Mutating a minibinder against an IrrE N-terminal-like domain

The target is an IrrE N-terminal-like domain-containing protein from Xanthomonadales.

Target sequence: MLTLSHLAFDDVATLLARYDLRLQRVDDGEPIPGSYWGDTEAGLIGSTVYARGDTPLHSLLHEAAHLIVLPPERRAQVHTDATDSIEEEDAVCVLQCLLGDAIPGASRERIFEDMDSWGYSFRLGSARAYVEQDAESSWQWLAERGLVRLPERVLAA

Starting binder sequence: SEREERYEKYIAELLKLPKEEFLEKFKEIVSKFSKEERIEFVERLLRKIRHFAPPEILEEVKKYLQ

Folding the sequences together gives this model.
């Protein structure tokens, strides 16, 4: 499981800053603000992602992706439990993997592995299979928002 | 649909609880469902919680897909 402590904080913060998001580090052993249950999972309040050294990168990127897919003016109303949309959740699961490629010491392939180890339990048996073979509507949803370019198999569909 | 709205209401109730109370309430809710409803509800619930629920909670909830 790749966590924030395995990475350079500034590299992760730089990725988030590209989307006008802030990364706030939480001291070891402290509750994570905006985290649903406050274990290791990242928290989300407004445009700030909260994470501890033991926060998994997949969790951090999932919360960041929720903010990235929203217009900035709607972020003030978001916290961890705020989405009602299964379509958005499915699309965020694609985006969080792709964001892994932008972080030194991480990759989308590592995020696939960590999501599987956590227990996301995608229909085709893995996060890789979901993103590469199953997620056509999620890719289209993200492309409509200017966040990705459609892969060839989705364009051919 | 009215069925999906009922599931969302129960999910909202679950998501108000602290972690320590979640599984007990979840088991109470699913005990009221038919097998078909239970599977539909659990699939919807897992898609909403899998990114933040600890592995031990996810494993327990997944047992109700059978």
């Amino acid at each position: 499981m790749l966590t924030l402590s395995h990475l350079a904080f500034d590299d992760v913060a730089t990725l988030l800053a590209r989307y006008d998001l802030r990364l706030q580090r939480v001291d070891d052993g402290e509750p994570i603000p905006g985290s649903y249950w406050g274990d290791t999972e990242a928290g989300l309040i407004g445009s700030t992602v909260y994470a501890r050294g033991d926060t998994p990168l997949h969790s951090l990127l999932h919360e960041a992706a929720h903010l990235i897919v929203l217009p900035p003016e709607r972020r003030a109303q978001v916290h961890t439990d705020a989405t009602d949309s299964i379509e958005e959740e499915d699309a965020v699961c694609v985006l969080q993997c792709l964001l892994g490629d932008a972080i030194p010491g991480a990759s989308r392939e590592r995020i696939f592995e960590d999501m599987d180890s956590w227990g996301y339990s995608f229909r085709l048996g893995s996060a890789r299979a979901y993103v590469e073979q199953d997620a056509e509507s999620s890719w289209q949803w993200l492309a409509e928002r200017g966040l990705v370019r459609l892969p060839e198999r989705v364009l051919a569909a | 649909s009215e069925r999906e709205e009922r599931y969302e209401k129960y999910i909202a109730e679950l998501l108000k609880l602290p972690k320590e109370e979640f599984l007990e309430k979840f088991k109470e809710i699913v005990s009221k469902f038919s097998k078909e409803e239970r599977i539909e509800f659990v699939e919807r619930l897992l898609r909403k919680i899998r990114h933040f629920a600890p592995p031990e909670i996810l494993e327990e909830v997944k047992k109700y897909l059978q």

Every structure and outcome here comes from computational prediction, and none from an assay.

The first variant is E4R+R44W+R50Q. In the starting binder, E4 on helix 1 has no steady contact, and R44 on helix 3 grazes the target's I86. R50 forms a salt bridge with the target's D90, packs against Y120 and F122, and hydrogen bonds to W118 and Y120. The predicted effect on target engagement is an improvement, and this becomes the best design so far. R4 just reaches the target's E87, and W44 lays its broad ring against I86. Q50 gives up D90 and F122 but keeps W118 and Y120, adding a hydrogen bond to the S121 backbone. Better charge matching and hydrophobic cover may both help, though their shares cannot be separated.

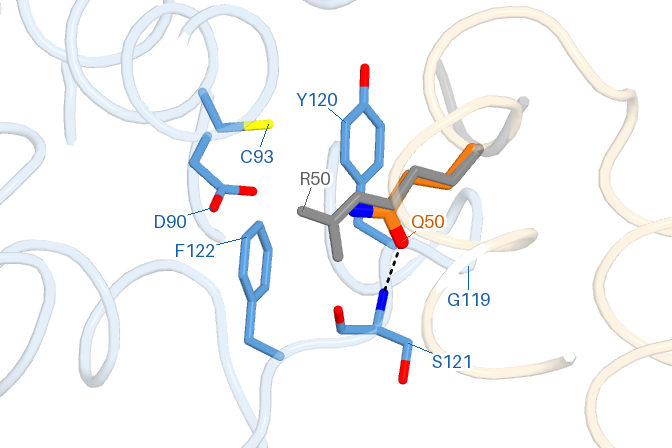
R50Q near the target's D90, Y120, S121 and F122, with the old side chain in gray, the new one in orange and target residues in blue. Throughout, dashed lines are the polar contacts of just the one model drawn; the text goes by what most predictions agree on, which may be fewer bonds.

Next comes L17F+L46E+L58I. The backbone of the binder's loop residue L17 hydrogen bonds to the target's W37, L46 brushes S121, and L58 on helix 4 rests on G119. The computed verdict is that the set destabilizes binding. E46 gains a hydrogen bond to S121, but F17 and I58 hardly reach their partners, and the binder's A53 and P55 let go of the target's W118. One new polar contact probably cannot repay that loosening.

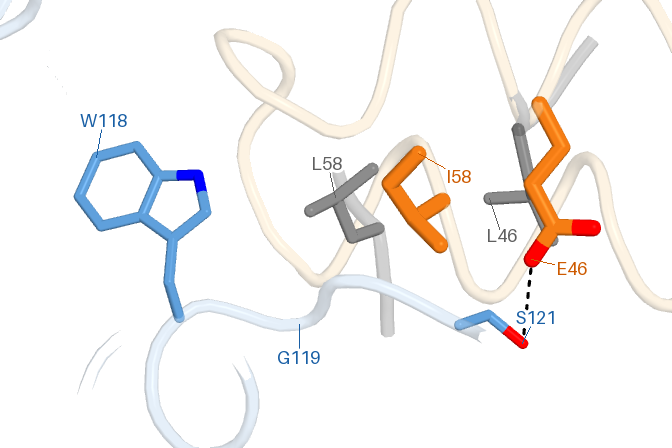
L58I and L46E beside the target's W118, G119 and S121.

In L15Y+L46V+R47L, the binder loses L15, which packs and hydrogen bonds with the target's Y36, the lightly engaged L46, and R47, which lies on I86 and pairs with D90. With these mutations, binding is predicted to be far poorer. Y15 packs on the target's Y36 and D81 without the hydrogen bond, V46 still skims S121, and L47 touches I86, E89 and D90. Pressing greasy side chains against carboxylates may be costly, but no single mutation can be blamed.

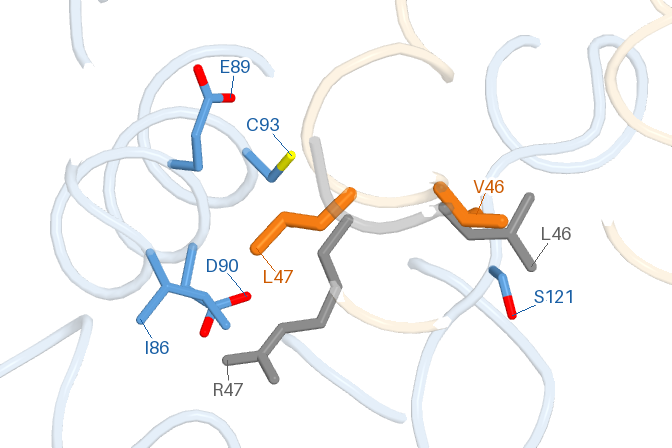
R47L and L46V with the target's I86, E89, D90 and S121.

R4H+K48V+P54W changes the binder's R4, near the target's E87, along with K48, which packs on I86 and hydrogen bonds to the D84 backbone, and P54, which sits on W37. The combination seems strongly unfavorable to binding in the model. W54 packs on the target's W37 and D39 and hydrogen bonds to D39, but H4 has no steady partner and V48 scarcely reaches I86. Removing positive charges beside an acidic surface is a plausible cause, as is losing a proline that shapes the loop.

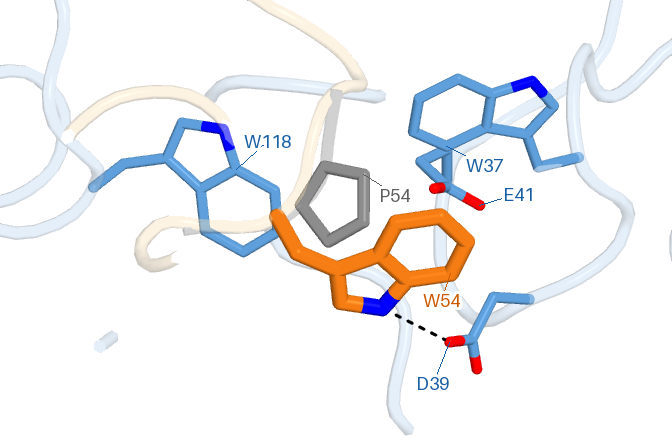
P54W among the target's W37, D39, E41 and W118.

K9R alters a helix 1 residue with no steady target contact. It is worth a look because predicted binding hardly moves. R9 finds no partner either, and an exchange that preserves charge away from the interface would be expected to matter little. The binder keeps K9.

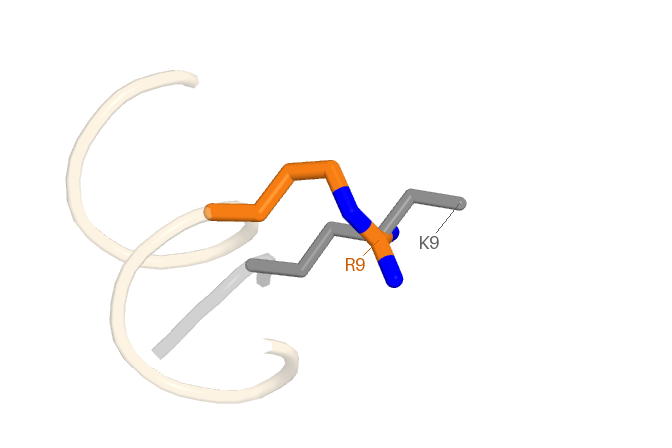
K9R, with no target residue close enough to be drawn.

In R6K+E8K+F22L, neither R6 nor E8 of the binder touches the target steadily, while F22 on helix 2 packs on the target's W37. For predicted binding the set is beneficial, and it becomes the best design so far. K6 stays unengaged, L22 keeps the W37 contact, and K8 packs and forms a salt bridge with the target's D84. The binder's K48 also trades its old contacts for salt bridges to D81 and E89 and a hydrogen bond to the T83 backbone. The charge reversal at position 8 is an attractive explanation, although it is not tested alone.

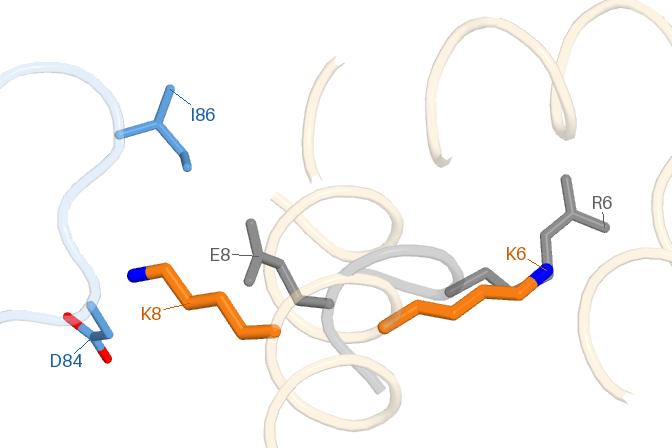
E8K and R6K with the target's D84 and I86.

Q50H replaces the binder glutamine that packs on the target's Y120 and hydrogen bonds with W118 and S121. Computed engagement is reduced relative to the best design so far. H50 retains those contacts and adds packing on S121 and F122, yet the binder's K8 comes away from the target's D84. The rigid ring may shift how the binder sits, so that a local gain costs a contact elsewhere.

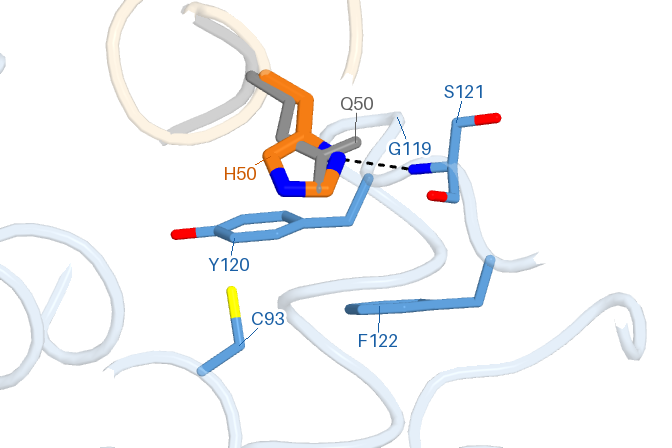
Q50H against the target's Y120, S121 and F122.

F52A removes a ring from the binder loop after helix 3, where it packs on the target's Y36, W37 and E41. The model's verdict is stabilizing, and this is now the best design so far. A52 still touches Y36 and E41. The binder's P54 and I57 leave W37 while L15 gains it, K48 hydrogen bonds to the target's Y36, and the H51 backbone bonds to S59. The phenylalanine was probably too bulky to let its neighbors settle in.

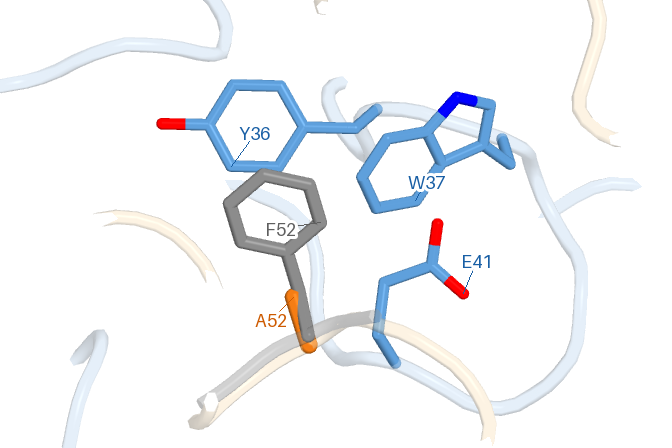
F52A beside the target's Y36, W37 and E41.

R4K changes an arginine that by now forms a salt bridge with the target's E87. If it is made, binding is expected to be comparable, and R4 stays. K4 has no steady contact, which suggests that the bridge itself is dispensable, at least while the positive charge remains.

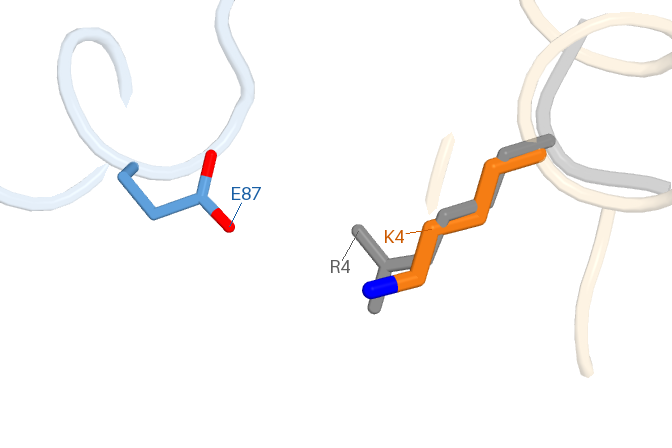
R4K near the target's E87.

R47A truncates the binder arginine that lies on the target's I86 and pairs with D90. It appears inconsequential for predicted binding, and R47 is retained. A47 still packs on I86, and the binder's I49 picks up the target's W37. The D90 salt bridge evidently contributes little on balance, so its loss is a weak explanation for the drop with L15Y+L46V+R47L.

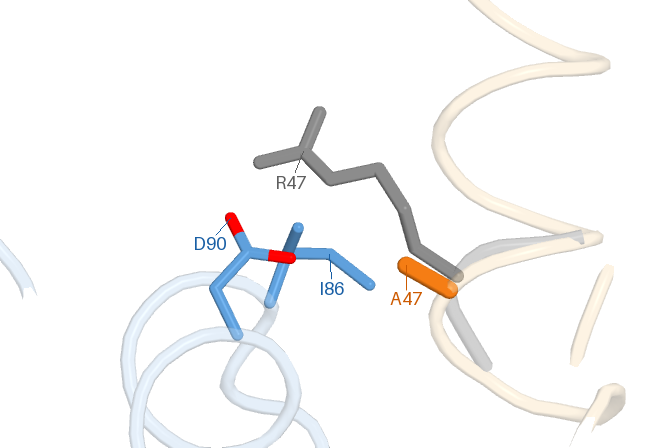
R47A with the target's I86 and D90.

Q50L+H51F+A52R rewrites the end of the binder's helix 3 and the loop beyond. Q50 holds the target's W118, Y120 and S121, and A52 touches Y36 and E41. Between them, H51 hydrogen bonds to S59, H62 and E63 and packs on H62, E63 and Y120. The variant is notable for severely impairing predicted binding. The model cannot place the binder reliably, so there are no new contacts to read. Phenylalanine cannot make histidine's side-chain hydrogen bonds, and arginine restores bulk at position 52, so either could contribute.

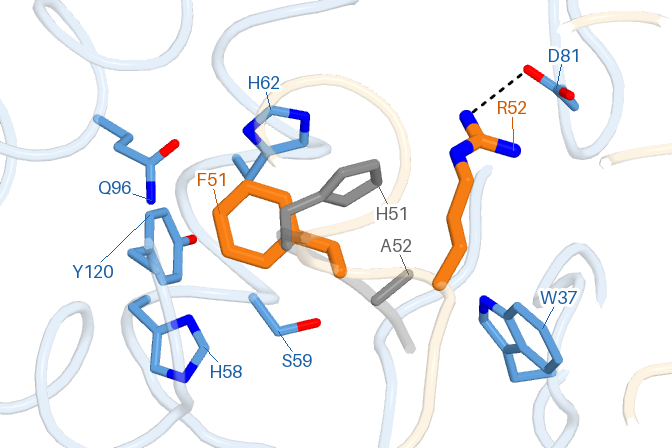
H51F and A52R near the target's W37, S59, H62, D81 and Y120.

R4E returns the binder's original glutamate in place of the arginine paired with the target's E87. For computed binding this is very harmful. E4 makes no steady contact, the binder's K8 loses the target's D84, and L17 loses its hydrogen bond to W37. Since lysine is tolerated here without a bridge, the likely cause is charge, with the target's acidic patch repelling a glutamate on helix 1.

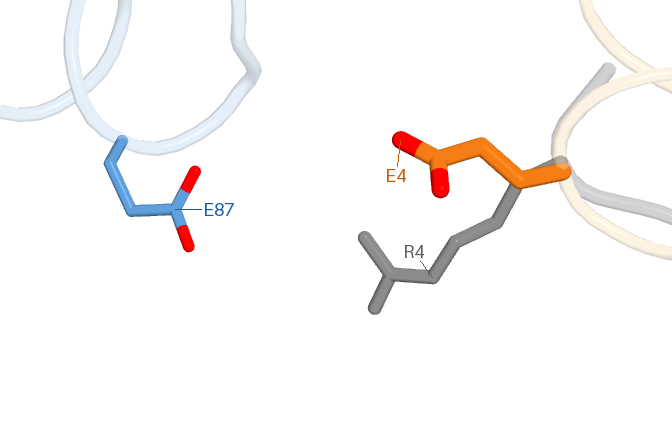
R4E near the target's E87.

L22Y+R47Q+P55I changes the binder residues that touch the target's W37, its I86 and D90, and its W118, respectively. Predicted engagement is greatly reduced, and no dependable bound arrangement emerges. Because alanine is tolerated at position 47, suspicion falls more on the larger, more polar tyrosine at 22 or on losing the proline at the start of helix 4, though neither is isolated.

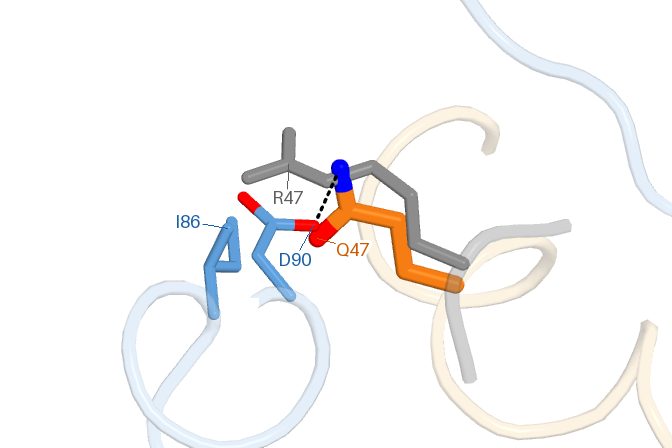
R47Q beside the target's I86 and D90.

K8L+L17F+R47K involves the binder's salt bridges to the target's D84 and D90 and its L17 backbone bond to W37. The computed verdict is strongly destabilizing. K47 preserves the D90 bridge, but L8 only grazes D84, and the F17 backbone bonds to the target's Y36 instead. The binder's K19 also loses its bridge to D39, and K48 its bond to Y36. The lost charge at 8 and a displaced loop at 17 seem likelier causes than the conservative swap at 47.

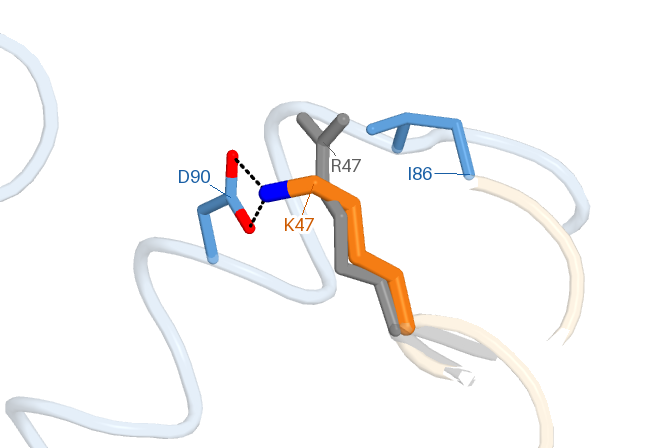
R47K with the target's I86 and D90.

L15Y+Q50H+H51Y acts on the binder's L15, now lying on the target's Y36 and W37, on Q50 at W118, Y120 and S121, and on H51 at S59, H62, E63 and Y120. With these in place, the model expects far poorer binding. Y15 trades W37 for D81, and H50 again reaches F122. Y51 packs on H62 and Y120 but loses histidine's hydrogen bonds, gaining a backbone bond to Y120, while the binder's K8 leaves D84. Q50H is unfavorable alone, and disrupting the polar network at position 51 probably adds to the cost.

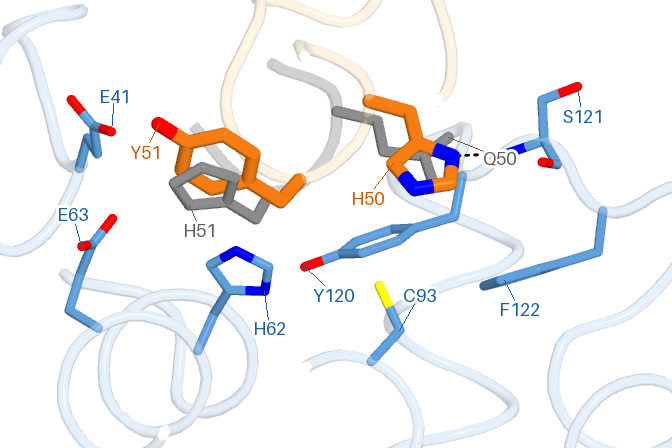
H51Y and Q50H among the target's H62, E63, Y120, S121 and F122.

In K48Y+H51N+A53T, the binder gives up K48, which engages the target's Y36, D81, T83 and E89, the H51 that bonds to H62 and E63, and A53, which touches W37 and bonds to W118. The set seems highly unfavorable to modelled binding. N51 keeps hydrogen bonds to H62 and E63, and T53 adds one to W37. Y48, however, lies along S85, I86 and E89 with no salt bridges, and the binder's K8 again loses D84. Neutralizing position 48 is the most conspicuous change, though the others may share responsibility.

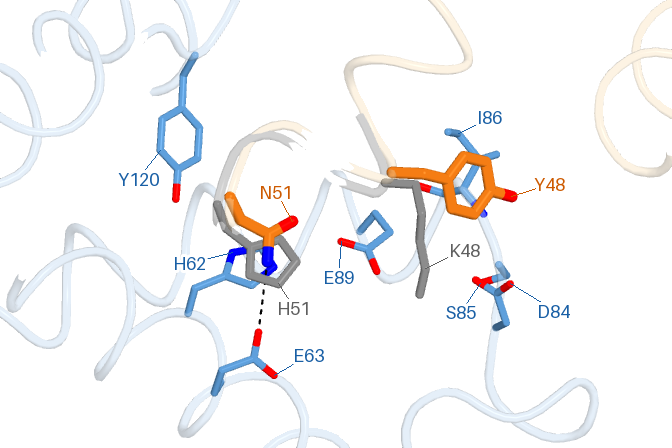
H51N and K48Y with the target's H62, E63, S85, I86 and E89.

R4N+P18F+P55L replaces the binder's partner for the target's E87, a loop proline that brushes W37, and the proline resting on W118. It deserves attention because predicted binding falls sharply. N4 and F18 make no steady contact, L55 only skims W118 and G119, and the binder's K8 and L17 lose D84 and W37. Less positive charge and the loss of backbone-stiffening prolines could each play a part.

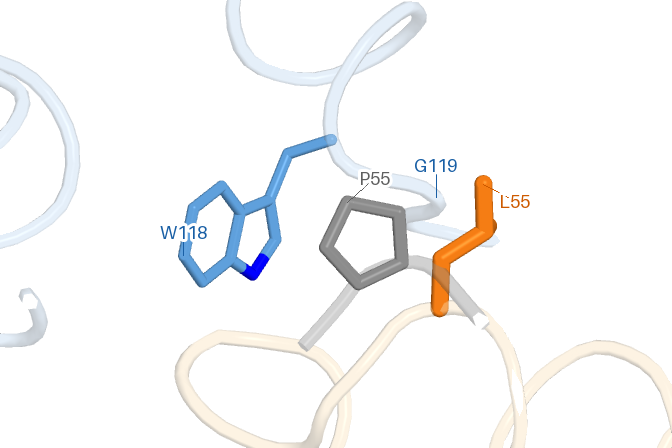
P55L beside the target's W118 and G119.

The best design overall is the one reached with F52A, carrying E4R+R6K+E8K+F22L+R44W+R50Q+F52A. It is predicted to bind far better than the starting design, with a confidently modelled interface.

Final binder sequence: SERREKYKKYIAELLKLPKEELLEKFKEIVSKFSKEERIEFVEWLLRKIQHAAPPEILEEVKKYLQ

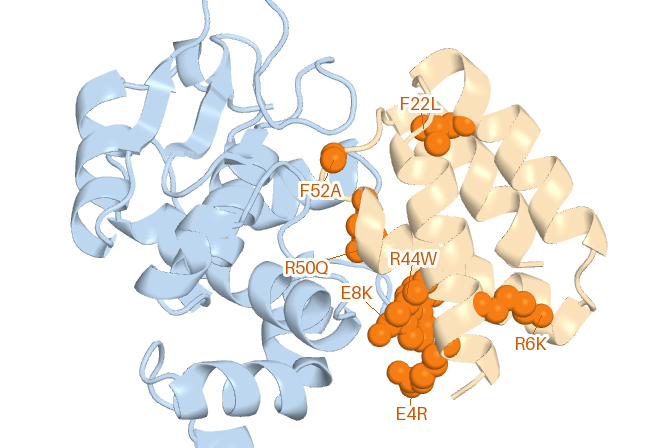
The whole final complex, with the target in pale blue, the binder in pale orange and the side chains that differ from the start as orange spheres.

The predictions favor a binder that presents positive charge to the target's acidic D81, D84, E87 and E89. Binder position 4 takes arginine or lysine and should not be glutamate. Lysines at 8 and 48 also look valuable, though that evidence comes from combined mutations. The target's I86 is covered by the binder's W44 and R47, and the latter's salt bridge to D90 appears optional.

At the center, the predictions favor glutamine over histidine at binder position 50, histidine at 51 to hydrogen bond with the target's H62 and E63, and a small alanine at 52. On one flank, the binder's L15, L17, K19, L22 and A53 hold the target's Y36, W37 and D39. On the other, A53, P55, L58 and K62 meet W118 and G119. Variants that put aromatic rings at 15, 17 or 51, or replace the binder's prolines, all fare worse in the model, although always alongside other mutations. Extra bulk and extra contacts are poor guides here, and the predictions reward matched charge and side chains compact enough to let the binder sit close.